# Shaping a nanobody against a helical face of a DUF4351 protein

The surface covered by this nanobody lies on the helices of a DUF4351 domain-containing protein from Eisenbergiella. It is a hydrophobic patch of leucine, isoleucine, phenylalanine and methionine side chains, mixed with charged residues.

Target sequence: MSIFEYNEEEEMRKLREGEREIWEKRGKAKGKAEDLLLILEFRWTVPGWLKERIFQEADALQLESWMKAAMSAGTMKDFLEKTGLSET

Starting nanobody: DVQLVESGGGLVQAGGSLGLSCAASGTTSTNKMVGWYRQAPGKQREMVATSLPSGLLIYADSAKGRFTISRDNAKNTVYLQMNSLKPEDTAVYYCNYIIRYGDRPAEEYWGQGTQVTVSS

Predicted complex (target, then binder):
Amino acid sequence: MSIFEYNEEEEMRKLREGEREIWEKRGKAKGKAEDLLLILEFRWTVPGWLKERIFQEADALQLESWMKAAMSAGTMKDFLEKTGLSET
Amino acid sequence: DVQLVESGGGLVQAGGSLGLSCAASGTTSTNKMVGWYRQAPGKQREMVATSLPSGLLIYADSAKGRFTISRDNAKNTVYLQMNSLKPEDTAVYYCNYIIRYGDRPAEEYWGQGTQVTVSS
């Protein structure tokens, strides 16, 4: 219930506020999250917790940094070490 | 047996242009992630540009706006057009193919490298 309510509150805030800025920022982050996942899944098995974390990230610059790490890493473990990402 | 052969490297003045190509043999797969990497003396190899089968293109910050990756699947060849070259672009350039064959793990291949030297 709470997760769905939080998503609805974000959608209602968008509608209520009518601000292009919020949707542009989320759109940029979503696009980069999709690109990052495409890179990772082509090379490795991506665990579900990591997919979730990637799509929750709202900072496009953070996602771009993770994409650079993905391109320099030799393994999923190496990628996780370079980015500091973990299931916690 | 997959083999990759880079060509097009050489000496060029700063501000100039150079085109690299990488021809692959021993595979007909179009399900491949292809890219260009470079390594300057004393530095780690770094990604320059990558092309996915989906058409997604990814560039390092240092390459954006100056370099263009393209591929010709019919010729099994990937290209890197480099414009506005700087001395900092001096490196050995390697092409990289990562190929998926159905459900099997991806297989990674590297070329021998081609030297690019940009004089000031």

Residues are numbered sequentially along each chain, without an antibody numbering scheme. All structures and binding outcomes here come from prediction, and none has been measured in an assay.

At the start, the nanobody's CDR1 and CDR3 loops gather around target Phe42 and Arg43, while CDR2 covers target Asp35, Leu38 and Ile39 and reaches Met71. Framework Asp61 forms a salt bridge with target Lys68. Each mutant is made from, and compared with, the best design so far, called the working design. All mutations are in the nanobody.

## 1. M33I

M33I, in CDR1, is predicted to improve binding. Met33 lies against target Phe42, Arg43 and Met71, whereas Ile33 keeps only Phe42. In CDR2, Ile58 shifts from target Ile39 to Lys68, and Leu52 and Pro53 lose their packing. The contacts do not explain the gain, though a stiffer, branched side chain may cost less to immobilize. M33I enters the working design.

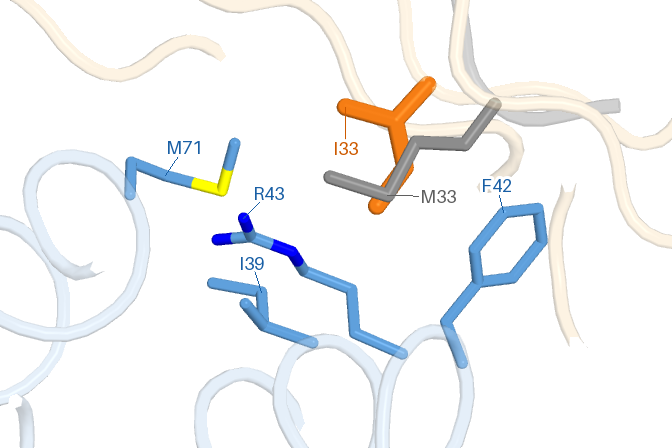
M33I beside target Ile39, Phe42, Arg43 and Met71, with the old side chain gray, the new one orange and target residues blue. Here and below, any dashes link polar atoms that lie close in one sampled model; the text follows the consensus of the predictions, so the two can differ.

## 2. Y59W and I98T

With Y59W in CDR2 and I98T in CDR3, computed binding goes down. Position 59 only grazes target Lys68 with either ring. Ile98 packs against target Phe42 and Arg43, but the smaller, more polar threonine loses Arg43, and Ile58 also leaves Lys68. Reduced hydrophobic cover at 98 is a plausible cause, although the pair is not separated. Neither mutation is kept.

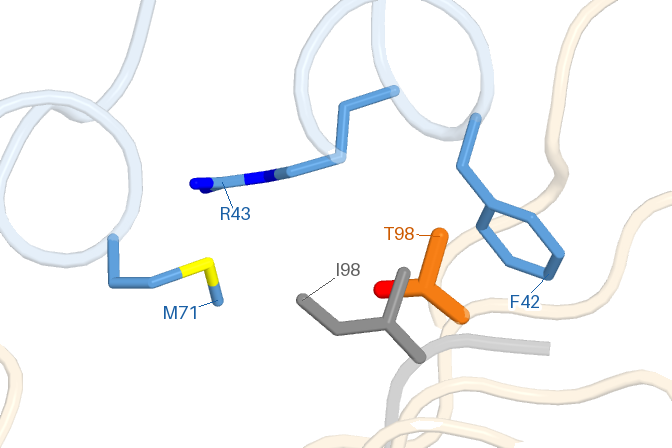
I98T with target Phe42, Arg43 and Met71.

## 3. N31F and Y59H

Combining N31F in CDR1 with Y59H leaves computed binding about level. Asn31 rests on target Phe42, but the phenylalanine replacing it hardly reaches that ring, and His59 stays as peripheral as the tyrosine. Nanobody Glu108 gains a salt bridge to target Arg43, with no evident net benefit. The working design stands.

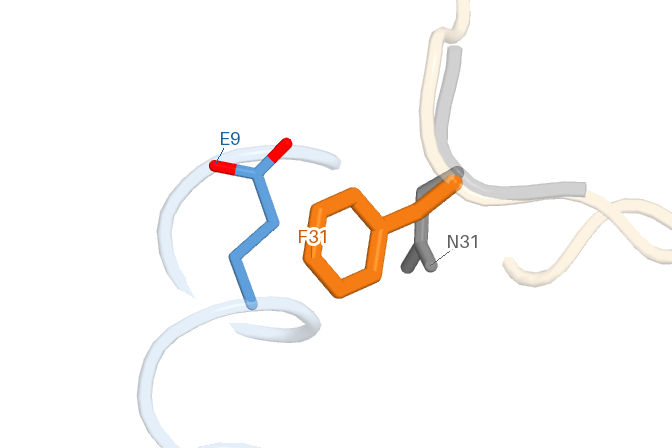
N31F and target Glu9, with the old binder laid onto the new pose.

## 4. L56N and I58N

The CDR2 double mutant L56N and I58N comes out behind in the prediction. Asn56 keeps the leucine's contact with target Asp35 and adds a hydrogen bond, while Asn58 packs against target Met67 in place of Lys68. Amides give up favorable interactions with water when buried, so the new bond may not repay the loss of two hydrophobic side chains. Both mutations are dropped.

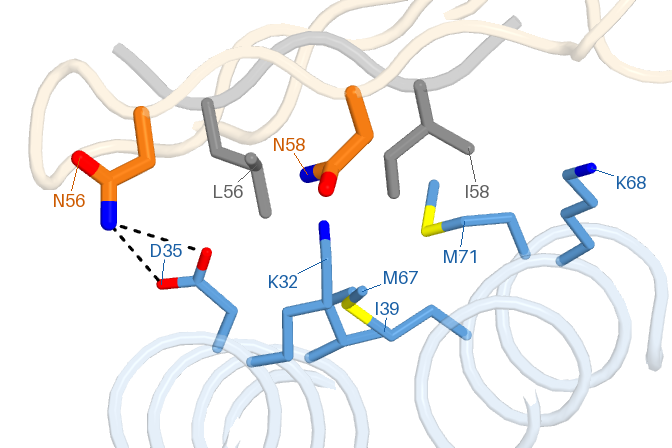
L56N and I58N among target Lys32, Asp35, Ile39, Met67, Lys68 and Met71.

## 5. K32M

K32M, in CDR1, makes little difference to computed binding. Lysine and methionine both just brush target Phe42, although nanobody Pro53 returns to that ring. The positive charge at 32 appears dispensable, but removing it brings no advantage, so Lys32 stays.

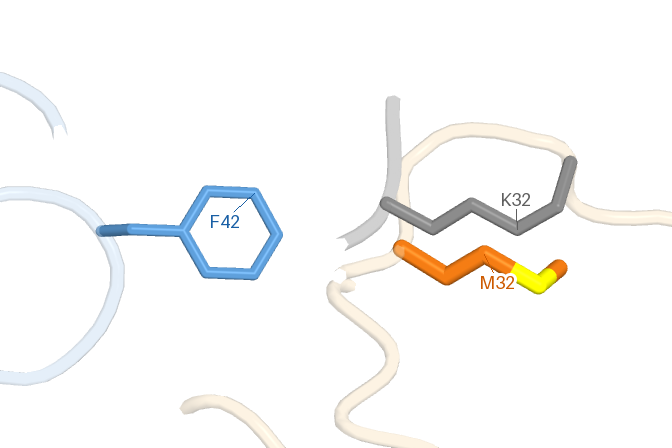
K32M near target Phe42.

## 6. Y59F

Y59F comes out about even in the prediction. The mutation removes a hydroxyl from a ring that only skims target Lys68, and the contacts stay the same. The hydroxyl evidently contributes little here, and the working design keeps Tyr59.

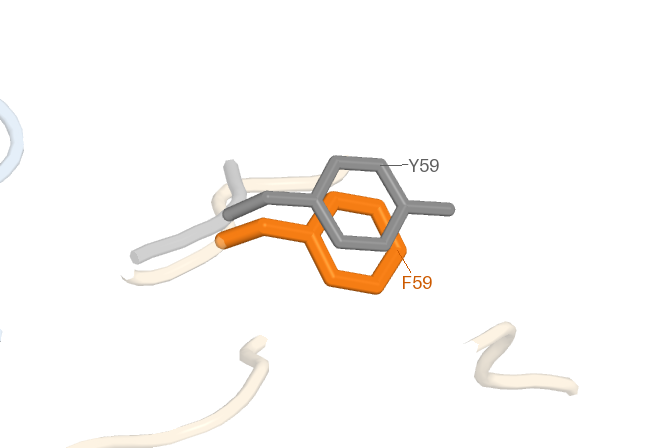
Y59F, with no target residue close enough to be drawn.

## 7. I33V and I99Q

Together, I33V in CDR1 and I99Q in CDR3 are predicted to impair binding severely. In the working design, Ile33 packs against target Phe42 and Ile99 lightly touches it. The mutant cannot be placed on the target with confidence, so its contacts are unknown. Shortening Ile33 may leave a gap, or glutamine may unsettle CDR3. The pair is discarded.

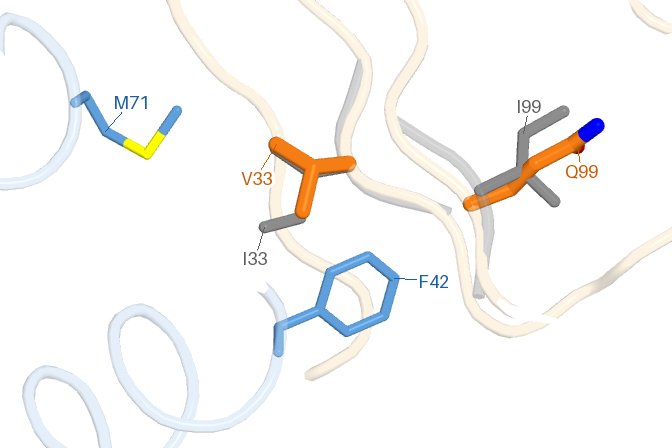
I33V and I99Q with target Phe42 and Met71, the mutant laid onto the earlier design's pose.

## 8. I58M and Y59R

Computed binding goes down when CDR2 carries I58M and Y59R. Met58 retains the isoleucine's contact with target Lys68 and extends to Met67 and Met71, while Arg59 remains at the fringe of Lys68. Wider contact need not mean a better fit: methionine's flexibility could carry a cost, as could a positive charge near the target lysine. Neither is adopted.

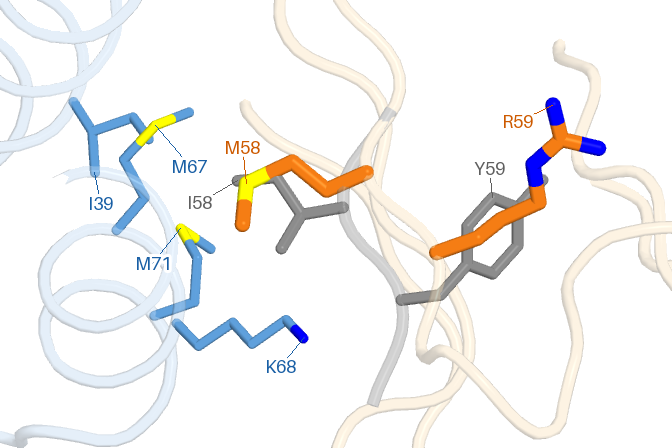
I58M and Y59R with target Ile39, Met67, Lys68 and Met71.

## 9. K32Y and P53S

The mutant with K32Y in CDR1 and P53S in CDR2 comes out far behind in the prediction. Both original residues touch target Phe42 only lightly, yet no reliable bound arrangement emerges for the mutant. Proline restricts the backbone, so its loss may loosen CDR2, but this pair alone cannot clear the tyrosine. The working design is unchanged.

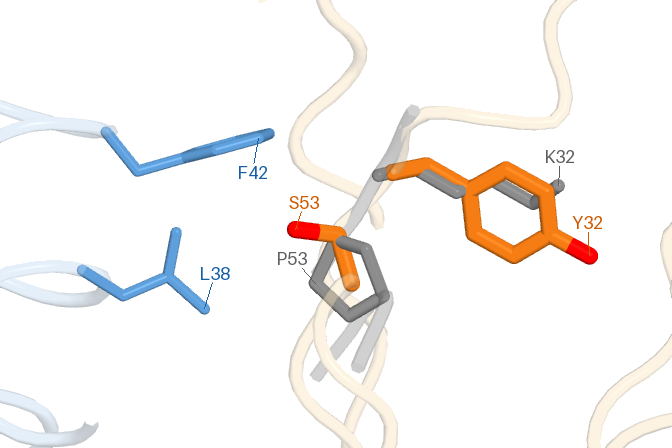
K32Y and P53S with target Leu38 and Phe42, the mutant laid onto the earlier design's pose.

## 10. T28I and R100K

With T28I in CDR1 and R100K in CDR3, computed binding goes up. Position 28 has no lasting target contact before or after. Lys100 still packs against target Phe42 but gives up the arginine's hydrogen bonds to the backbone of Glu41 and Phe42. Meanwhile, nanobody Leu52 and Ser54 engage target Asp35, the serine through a hydrogen bond, and Ile58 leaves Lys68.

A small reseating that favors CDR2 may explain the gain, which cannot be assigned to either mutation. Both join the working design.

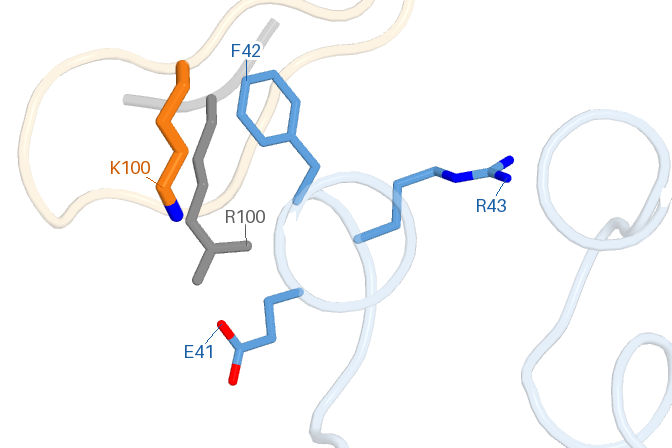
R100K beside target Glu41, Phe42 and Arg43.

## 11. L52V and S54N

L52V and S54N, both in CDR2, are predicted to improve binding greatly. Val52 keeps the leucine's packing on target Ile39 but releases Asp35. Asn54 hydrogen-bonds to Asp35, as the serine does, and also packs against target Leu38. Nanobody Leu56 and Ile58 leave target Met67, and Ile58 returns to Lys68.

The two changes appear complementary: a smaller hydrophobic residue withdraws from the carboxylate, while a longer polar one satisfies it and covers the nearby leucine. Both are carried forward.

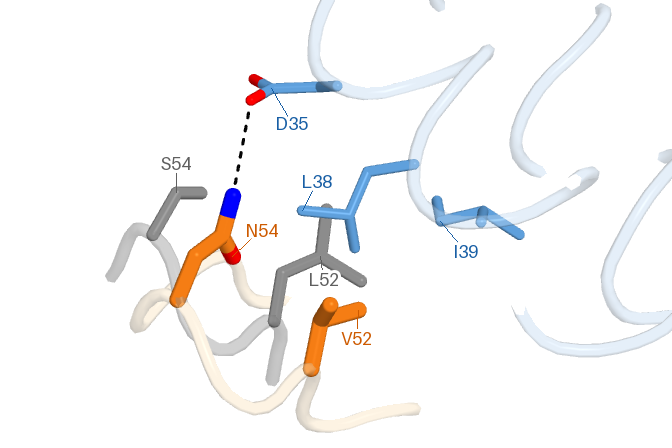
L52V and S54N with target Asp35, Leu38 and Ile39.

## 12. K32Y

On its own, K32Y leaves computed binding essentially unchanged. The tyrosine, like the lysine, makes only glancing contact with target Phe42. This points toward P53S as the source of trouble in mutant 9, although the working design has since changed. Lys32 is retained.

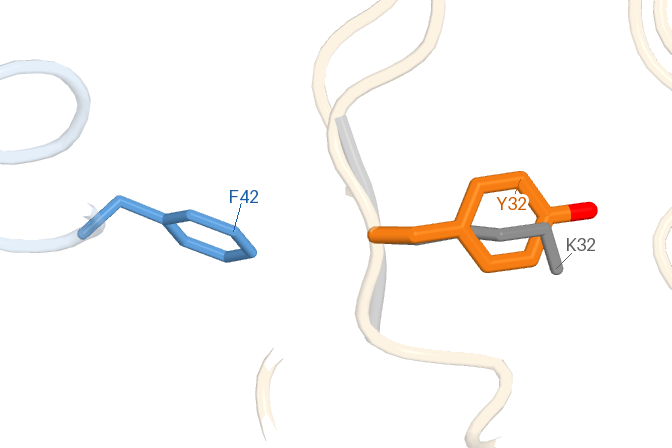
K32Y near target Phe42.

## 13. Y101R

Y101R, in CDR3, is predicted to be about neutral for binding. Neither side chain holds a contact with the target. Nanobody Glu108 gains a salt bridge to target Arg43, while Pro53 slips off Phe42 and Ile58 off Lys68. These shifts may cancel or simply matter little. The mutation is not kept.

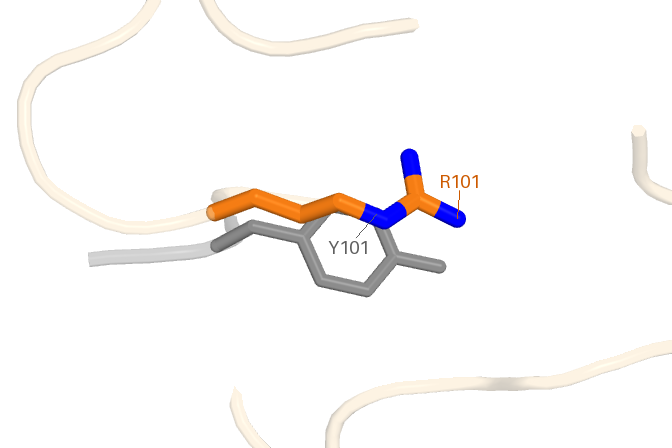
Y101R, with no target residue near enough to be drawn.

## 14. T30S and Y101R

Pairing T30S in CDR1 with Y101R also holds computed binding steady. Both positions remain clear of the target. The salt bridge from nanobody Glu108 to target Arg43 appears again, and Pro53 again leaves Phe42. That bridge has now accompanied several mutants without a predicted gain, perhaps because exposed charges are already well satisfied by water. The working design stays as it is.

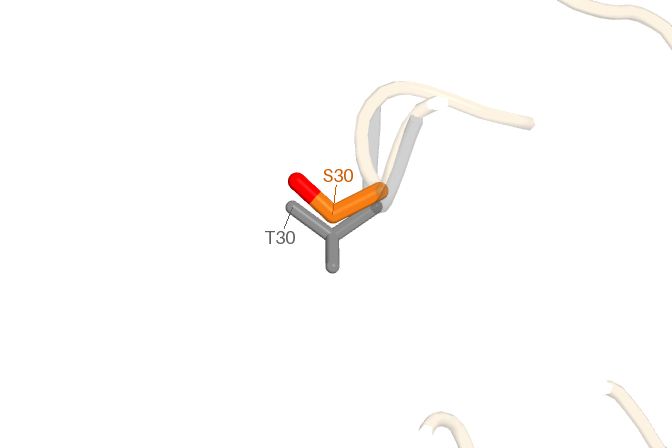
T30S, with no target residue within drawing range.

## 15. I33V and I58V

Computed binding goes down sharply with I33V in CDR1 and I58V in CDR2. Ile33 by now spans target Phe42 and Met71, but valine reaches only Phe42. Val58 retains just a trace of the isoleucine's contact with target Lys68. Framework Met47 also loses Lys68, although Val52 gains target Leu38.

Each mutation removes a single carbon, suggesting that the packing here has little slack. Both mutants containing Val33 fare very poorly in the prediction, though neither isolates it. The isoleucines stay.

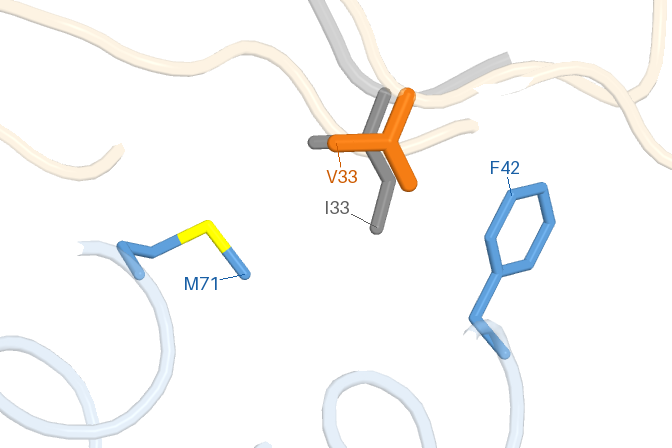
I33V with target Phe42 and Met71.

## 16. V34A

V34A, in CDR1, has no appreciable effect on computed binding. Unlike its neighbor Ile33, residue 34 makes no consistent target contact, whether valine or alanine. This side chain usually faces the nanobody's core, so any cost to folding is a separate question. Val34 remains.

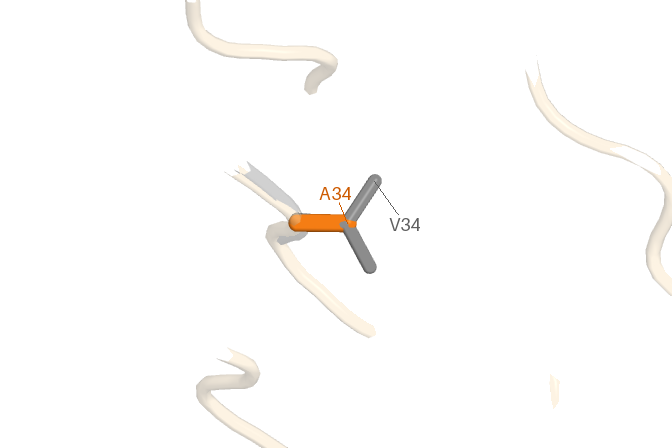
V34A, with no target residue close enough to appear.

## 17. T30S and K32Y

The CDR1 pair T30S and K32Y comes out level in the prediction. Position 30 stays off the target, position 32 still only brushes target Phe42, and nanobody Pro53 loses its packing on that ring. Both mutated positions again look tolerant, and neither change is taken up.

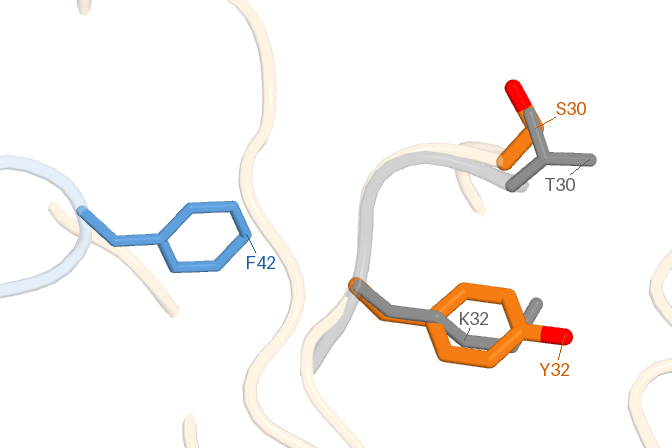
T30S and K32Y with target Phe42.

## 18. I28T and N54S

The reversions I28T and N54S are predicted to impair binding. Position 28 remains out of contact, but Ser54 loses the asparagine's hydrogen bond to target Asp35 and scarcely reaches Leu38. Nanobody Ile58 also leaves target Lys68. Serine does bond to Asp35 in mutant 10, so its shorter reach may become limiting once Val52 is present. Ile28 and Asn54 are retained.

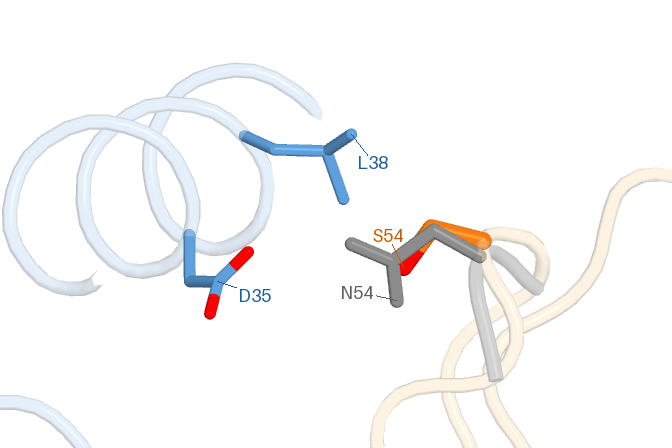
N54S beside target Asp35 and Leu38.

## 19. N54S and P105E

N54S combined with P105E in CDR3 comes out behind in the prediction. Position 105 has no stable target contact as either residue. Ser54 again loses the bond to target Asp35 and most of the contact with Leu38, and Ile58 leaves Lys68. New hydrogen bonds from nanobody Lys100 to the backbone of target Glu41 and Phe42 do not compensate. The same losses with different partner mutations implicate N54S, and the pair is set aside.

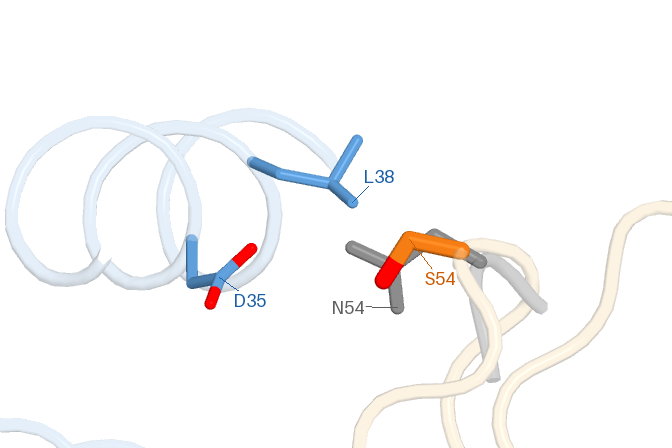
N54S with target Asp35 and Leu38.

## What this target wants from a binder

The best design overall is mutant 11, which carries T28I, M33I, L52V, S54N and R100K. It comes out far ahead of the starting nanobody in the prediction, with a confidently modelled interface.

Final nanobody: DVQLVESGGGLVQAGGSLGLSCAASGTISTNKIVGWYRQAPGKQREMVATSVPNGLLIYADSAKGRFTISRDNAKNTVYLQMNSLKPEDTAVYYCNYIIKYGDRPAEEYWGQGTQVTVSS

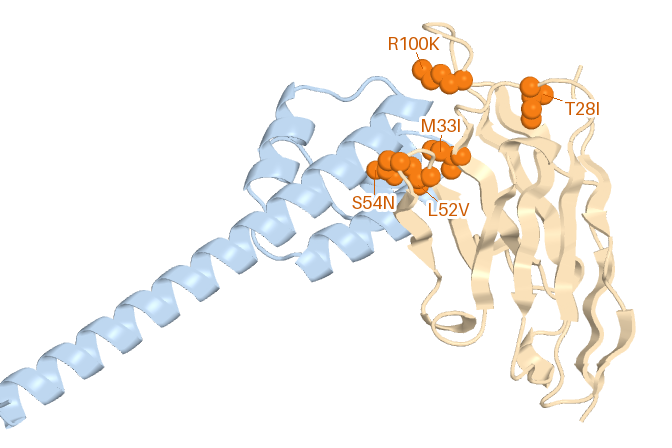
The final complex, with the target pale blue, the nanobody pale orange and side chains that differ from the start as orange spheres.

The predictions favor close, largely hydrophobic packing around target Phe42, supplied by nanobody Asn31, Ile33, Pro53, Ile98 and Lys100. Isoleucine is preferred at 33, where it also reaches target Met71, and appears to suit 98, where it covers Arg43.

In CDR2, they favor compact Val52 on target Ile39, paired with Asn54, which donates a hydrogen bond to Asp35 and covers Leu38. Leu56 lies against target Asp35 and Ile58 against Lys68. Nanobody Met47 and Asp61 also engage that lysine, through packing and a salt bridge, while Thr50 packs against target Met71 and Tyr37 hydrogen-bonds to its backbone.

The predictions disfavor valine at 33, serine at 53 or 54, more polar residues at 56, 98 or 99, and the replacements tried for Ile58, although all this evidence comes from double mutants. The changes tried at nanobody positions 30, 32, 34, 59 and 101 offer no computed gain. On this surface, the predictions appear to reward side chains of the right length and shape more than additional salt bridges or hydrogen bonds.